Client: The target is a Rap1a immunity protein domain-containing protein from a Burkholderiaceae bacterium.

Target sequence: MKKLTILALALACGSAFANPAGHRCMELGLYAQAAAWNRNSGNTPHIAYAALRGVPIGDYGPMDDPALKSLINEVYFSHALERTTPPQVFDAYFGVCTGRIKPMMPLK

Starting minibinder: MKILEALLELLLAKEIEREELEEGNIKIYIRRGKLDEDDDDEFYHVEVEVETPKGPVLLGAPVSFDMSDEEIREVVEEFEERIKEILNQ

Consultant: All structures and binding changes here are computed predictions, not measurements.

Client: Does R32D/G60E improve binding to the target?

Consultant: No, it is predicted to make binding far worse. In the starting binder, R32 on strand 2 grazes target F77, and G60 on strand 4 grazes the target's M104, M105 and L107. With both turned acidic, no reliable binding pose emerges. Glutamate may not fit where glycine sits, but the charge reversal could also be responsible. The starting design remains the parent.

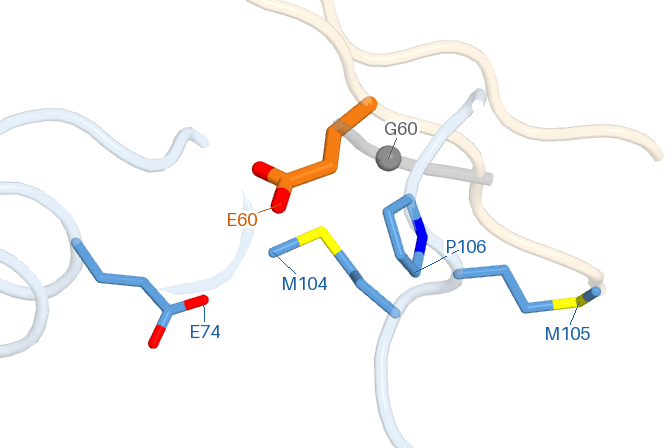
G60E beside target E74, M104, M105 and P106, with the old side chain gray, the new one orange and target residues blue. In every panel, a dashed line is a polar contact in that particular model; the text goes by what most predictions agree on, which may be fewer bonds.

Client: What would you expect K34S/L58F to do to binding strength?

Consultant: Probably strengthen it. Binder position 58, on strand 4, keeps its backbone hydrogen bond with target M105, and the phenylalanine now rests against target M104. Position 34 only brushes target P45 and F77 either way. An aromatic ring against methionine is a plausible source of the gain, though neither edit is tested alone. This design becomes the parent.

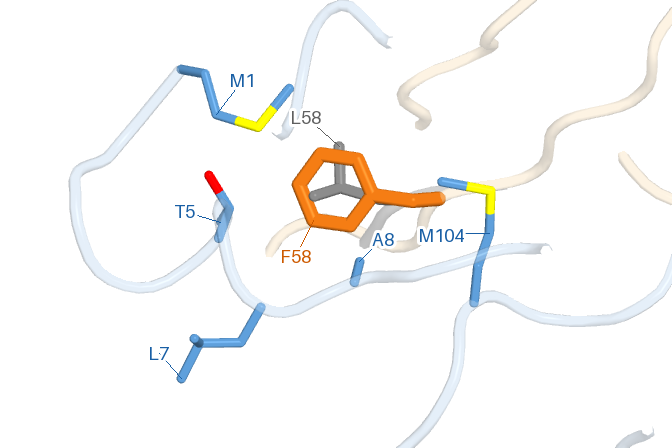
L58F with target M104 and nearby M1, T5, L7 and A8.

Client: In which direction does F43S/V57N shift affinity?

Consultant: Downward; predicted affinity drops. Binder F43, on strand 3, lies against target N73 and F77, and serine loses both contacts. Binder V57 leans on target M105, which asparagine hardly reaches. Binder H45 also trades target S78 for N73. Both edits replace hydrophobic surface with polar groups, so either could account for the loss.

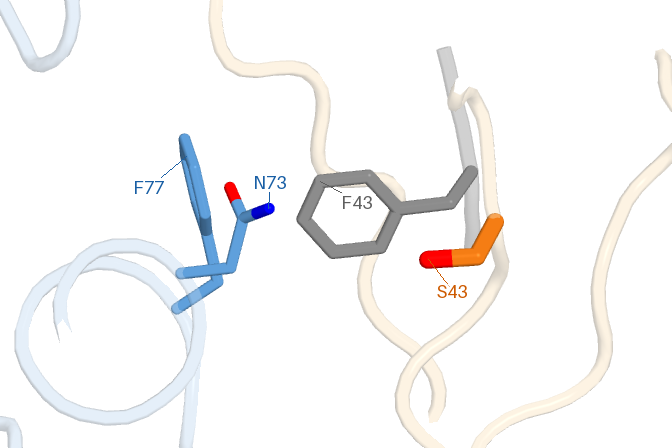
F43S with target N73 and F77.

Client: Is G60P a favourable change?

Consultant: No, the prediction is strongly unfavourable. Binder G60 lightly touches target M104 and M105, and with proline the complex has no convincing arrangement. Proline adds bulk, restricts the backbone and lacks an amide hydrogen, so it probably distorts the strand that pairs with this target loop.

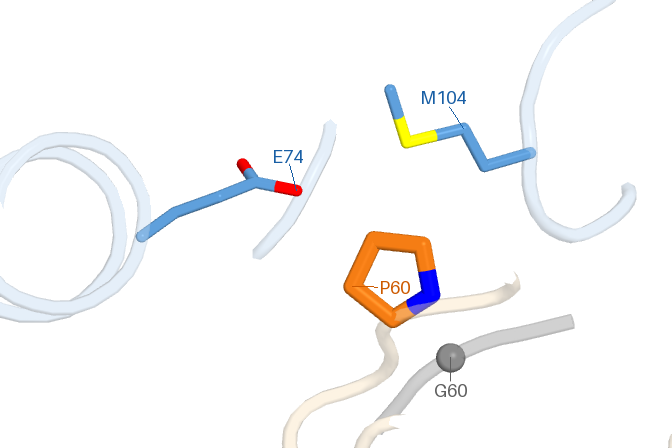
G60P with target E74 and M104.

Client: Is E49N an improvement or a regression over the parent?

Consultant: A predicted regression. Neither glutamate nor asparagine at this strand 3 position makes a lasting contact with the target, so the contacts don't explain the result.

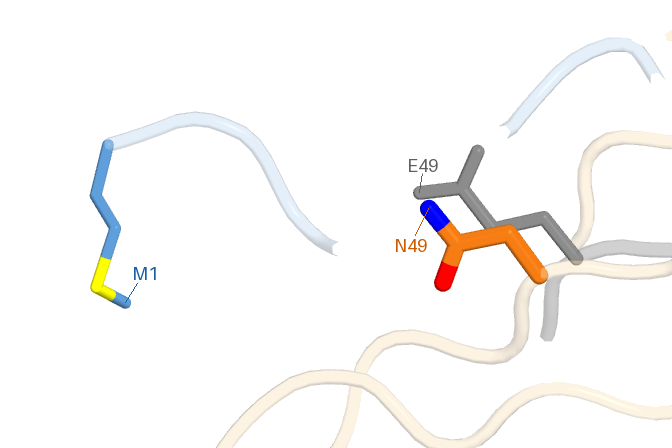
E49N with target M1.

Client: Does R18A/F43S improve binding?

Consultant: No, modelled binding gets worse. Binder R18, on strand 1, loses its salt bridge to target E82, and position 43 again lets go of target N73 and F77. The binder shifts, making new contacts with target N73 and H79 but losing hydrogen bonds to the backbones of target Y76 and H46. F43S has now appeared in two poorer designs, each time with another edit, so its own cost is uncertain.

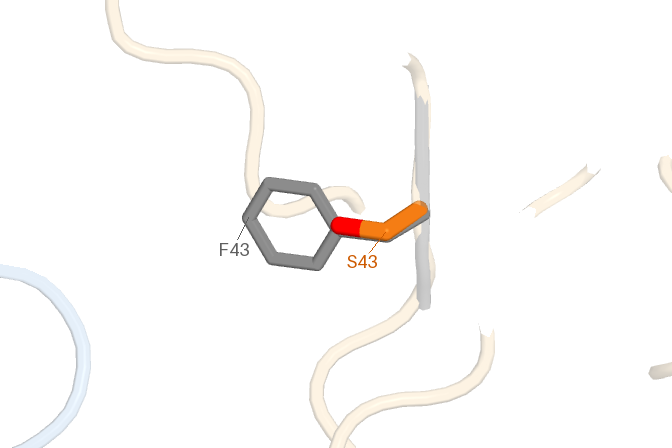
F43S, with the old binder superimposed on the new pose and no target residue close enough to draw.

Client: What should I expect from G33L/D36L?

Consultant: Much weaker predicted binding. In the parent, G33 on strand 2 skims target F77 and the loop residue D36 skims target H46. With two leucines, the binder cannot be placed with confidence. Leucine may crowd the glycine's space, or the loop may need a polar residue at 36; this design can't separate the two.

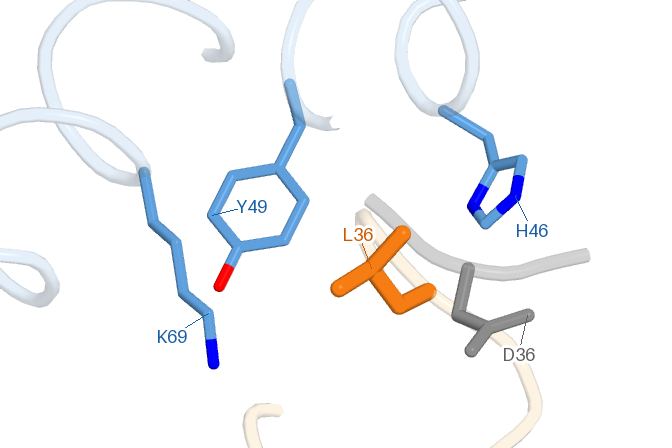
D36L with target H46, Y49 and K69.

Client: Which way does F79W move affinity?

Consultant: Downward, according to the prediction. Binder F79, on helix 2, sits against target L107, and so does tryptophan. Binder G60 even gains a backbone hydrogen bond with target M105, so the contacts don't account for the drop. Perhaps the larger ring fits less comfortably.

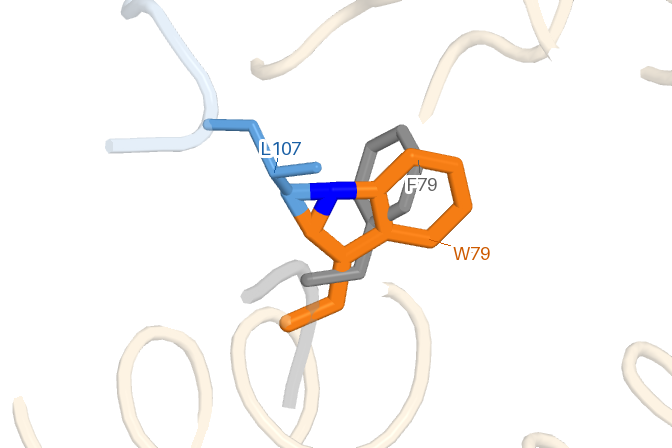
F79W with target L107.

Client: Would you call L35E/R82I favourable?

Consultant: No, it is computed to be highly unfavourable. The binder's loop residue L35 nestles among target P45, Y49, K69 and I72 and shares a backbone hydrogen bond with target H46. Binder R82, on helix 2, hydrogen-bonds to the backbone of target P106 and touches L107. The edited design has no dependable pose. Putting a charge in a largely nonpolar pocket could be costly, as could losing arginine's hydrogen bond.

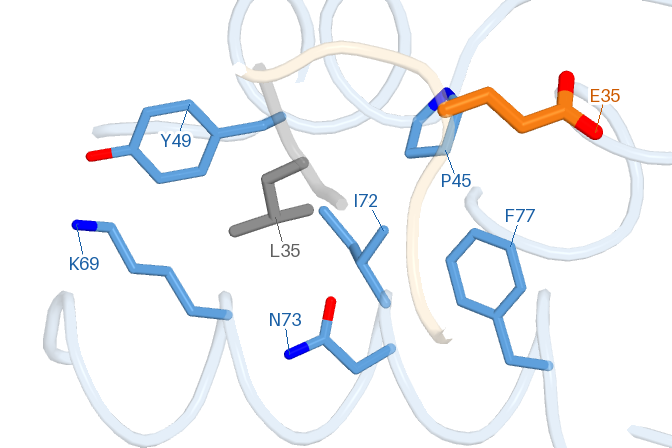
L35E overlaid on the parent's pose, with target P45, Y49, K69, I72, N73 and F77.

Client: How does F58K/F79Y compare with the parent?

Consultant: It is a regression in modelled binding. Lysine at binder 58 retains the backbone bond to target M105 but gives up the contact with M104, while tyrosine at 79 still meets target L107. Elsewhere, binder R82 gains contact with target M105, and binder E47 loses its hydrogen bond to target S78. This fits a useful role for the F58 ring, though the added hydroxyl at 79 may also hurt.

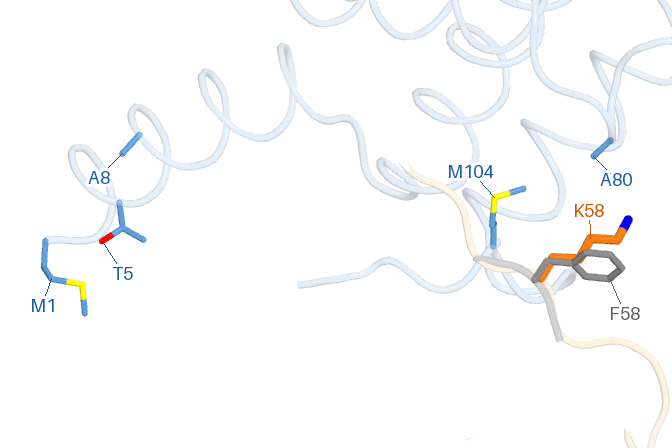
F58K with target M104, A80, M1, T5 and A8.

Client: Does L59K improve binding?

Consultant: No, it is expected to worsen it. Binder L59, on strand 4, rests on target M105, whereas lysine meets M104 in a shifted pose. Binder F58 and R82 lose their hydrogen bonds to the target loop, and binder F79 leaves target L107. A hydrophobic residue at 59 seems to help keep this whole region seated.

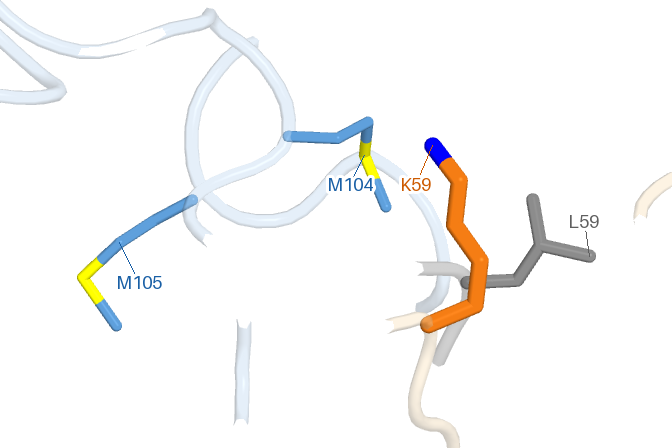
L59K with target M104 and M105.

Client: What would Y29L do to binding strength, if anything?

Consultant: Weaken it greatly, by the prediction. Binder Y29, on strand 2, lies against target H79, and leucine leaves the design without a credible bound pose. Since this is a single edit, it suggests that hydrophobicity alone is not enough here: the histidine may need a broad, flat ring as its partner.

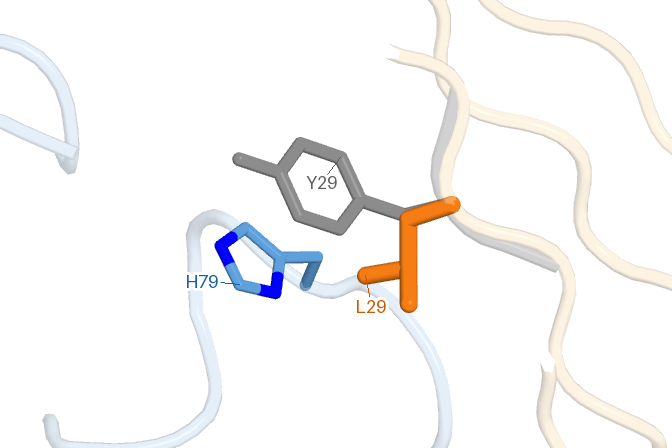
Y29L overlaid on the parent's pose, with target H79.

Client: In which direction does V75Y shift affinity?

Consultant: Downward; computed affinity falls. Binder V75, on helix 2, only just reaches target L107, and tyrosine makes no consistent target contact. So small a change explains little, although the ring might disturb the binder's own packing.

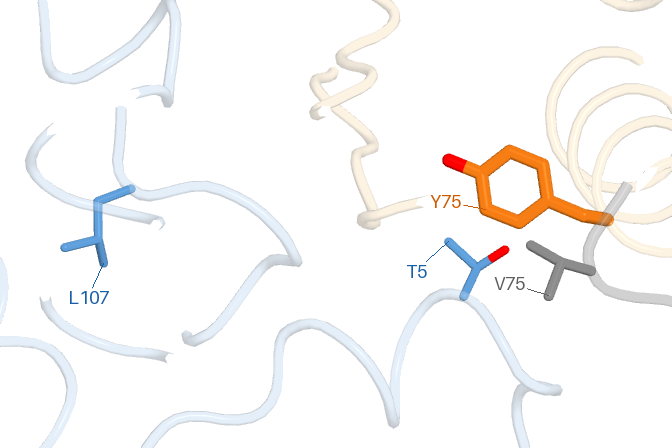
V75Y with target T5 and L107.

Client: Is R18H/V57F a favourable change?

Consultant: No, it is predicted to be unfavourable. Histidine, shorter than arginine and mostly uncharged, loses the salt bridge to target E82, while phenylalanine at 57 keeps valine's contact with target M105. The pose moves, and binder R31 loses its hydrogen bond to the backbone of target Y76. Both designs that replace R18 shift and fare worse, which suggests the bridge matters, though each carries a second edit.

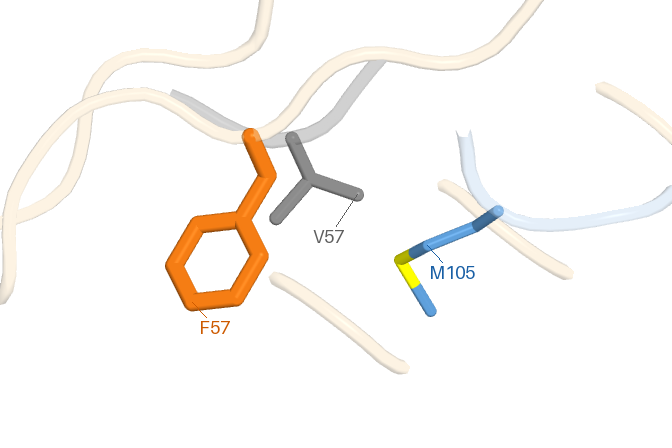
V57F with target M105.

Client: Is L59I an improvement or a regression?

Consultant: A predicted improvement. Isoleucine keeps the contact with target M105 and also reaches L107, although binder V57 slips away from M105. Unlike lysine, it preserves the hydrophobic character of the position, and its branching near the backbone generally suits a strand, which may explain its advantage over leucine. The parent now carries K34S/L58F/L59I.

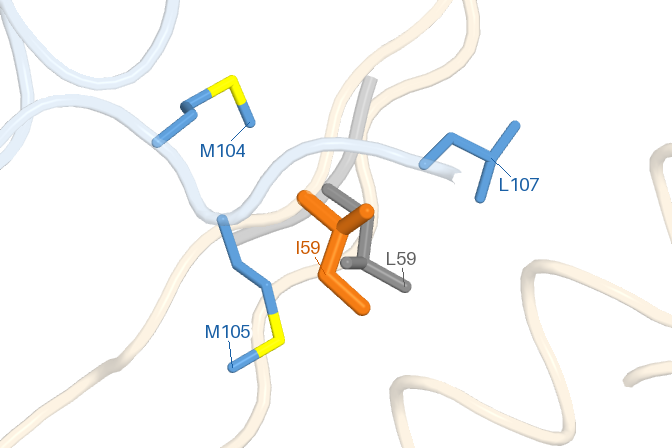
L59I with target M104, M105 and L107.

Client: Does H45M improve binding?

Consultant: Yes, predicted binding improves. Binder H45, on strand 3, touches target F77 and S78; methionine keeps F77 and meets E74 in place of S78. A flexible, nonpolar chain may fit better along the aromatic ring and the carbon portion of the glutamate. H45M joins the parent.

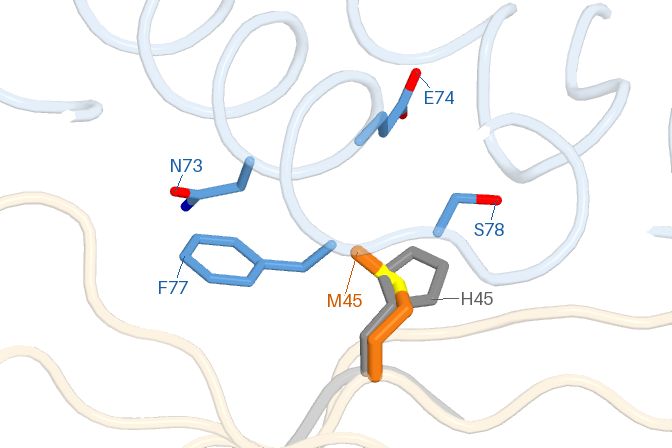
H45M with target N73, E74, F77 and S78.

Client: What would you expect L35A to do?

Consultant: I would expect weaker binding. Alanine keeps the backbone hydrogen bond with target H46 but loses leucine's contacts with target P45, Y49, K69 and I72. That separates the position's two roles, and suggests that filling the pocket matters even when the backbone bond survives.

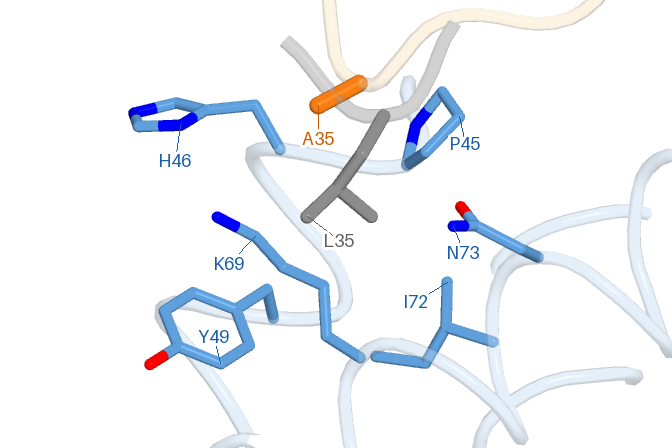
L35A with target P45, H46, Y49, K69, I72 and N73.

Client: Which way does D36T move affinity?

Consultant: Neither way; predicted affinity is about the same. Aspartate and threonine both rest against target H46, so the negative charge appears dispensable in this part of the binder's loop. The parent keeps D36.

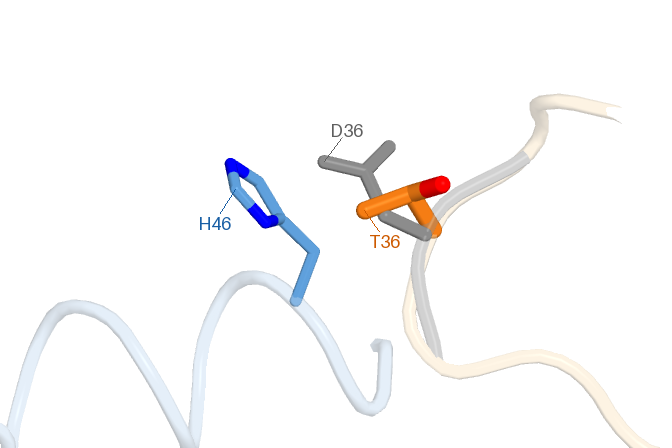
D36T with target H46.

Client: Is R31E/M45L favourable for binding?

Consultant: No, it is very unfavourable in the prediction. Binder R31, on strand 2, hydrogen-bonds to the backbone of target Y76, lies along F77 and forms a salt bridge with E82, while binder M45 touches target E74 and F77. After the edits, no trustworthy pose remains. Glutamate cannot donate that hydrogen bond and would likely repel target E82, but the branched leucine at 45 may contribute too.

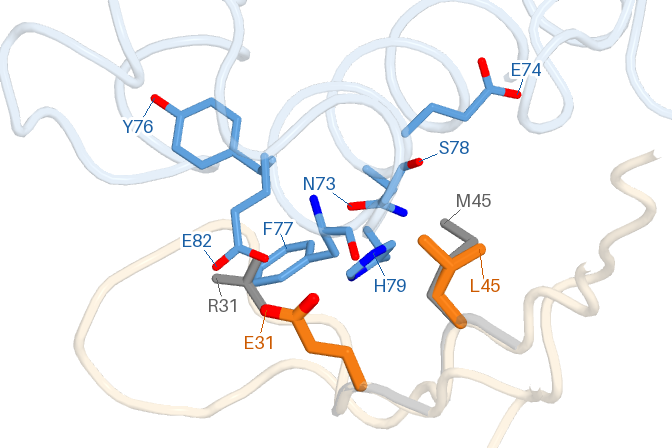
R31E/M45L overlaid on the parent's pose, with target residues including E74, Y76, F77 and E82.

Client: Which design is best overall?

Consultant: The one carrying K34S/H45M/L58F/L59I. It is predicted to bind far better than the start, and its interface is modelled with confidence.

Final sequence: MKILEALLELLLAKEIEREELEEGNIKIYIRRGSLDEDDDDEFYMVEVEVETPKGPVFIGAPVSFDMSDEEIREVVEEFEERIKEILNQ

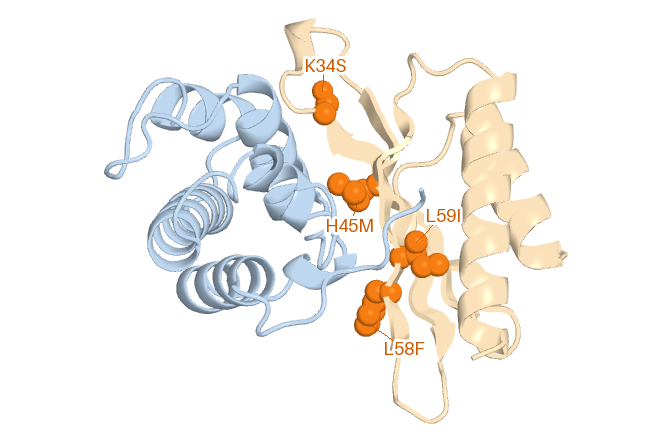
The whole final complex, with the target pale blue, the binder pale orange and side chains that differ from the start as orange spheres.

Client: What does this target want from a binder?

Consultant: Along the target's helices, the predictions favour a mix of hydrophobic packing and polar anchors. Binder L35 fills the pocket formed by target P45, Y49, K69 and I72, binder F43 and a flexible M45 cover target F77, and an aromatic Y29 meets target H79. Arginines at binder 18 and 31 pair with target E82, while binder E47, never edited, hydrogen-bonds to target S78 and the backbone just beyond it.

Along the target loop from M104 to L107, they favour backbone pairing surrounded by nonpolar side chains: phenylalanine at binder 58 against target M104, isoleucine at 59 against target M105, and phenylalanine at 79 against target L107. Binder R82 adds a hydrogen bond to the backbone of target P106.

They argue against shrinking binder L35, replacing Y29 with leucine, putting lysine at 59 or proline at 60, and using bulkier rings at 75 or 79. E49 is also better kept, for reasons the contacts don't reveal. Paired edits give less certain warnings against acids at 31 or 35, serine at 43 and bulk in place of the glycines at 33 and 60.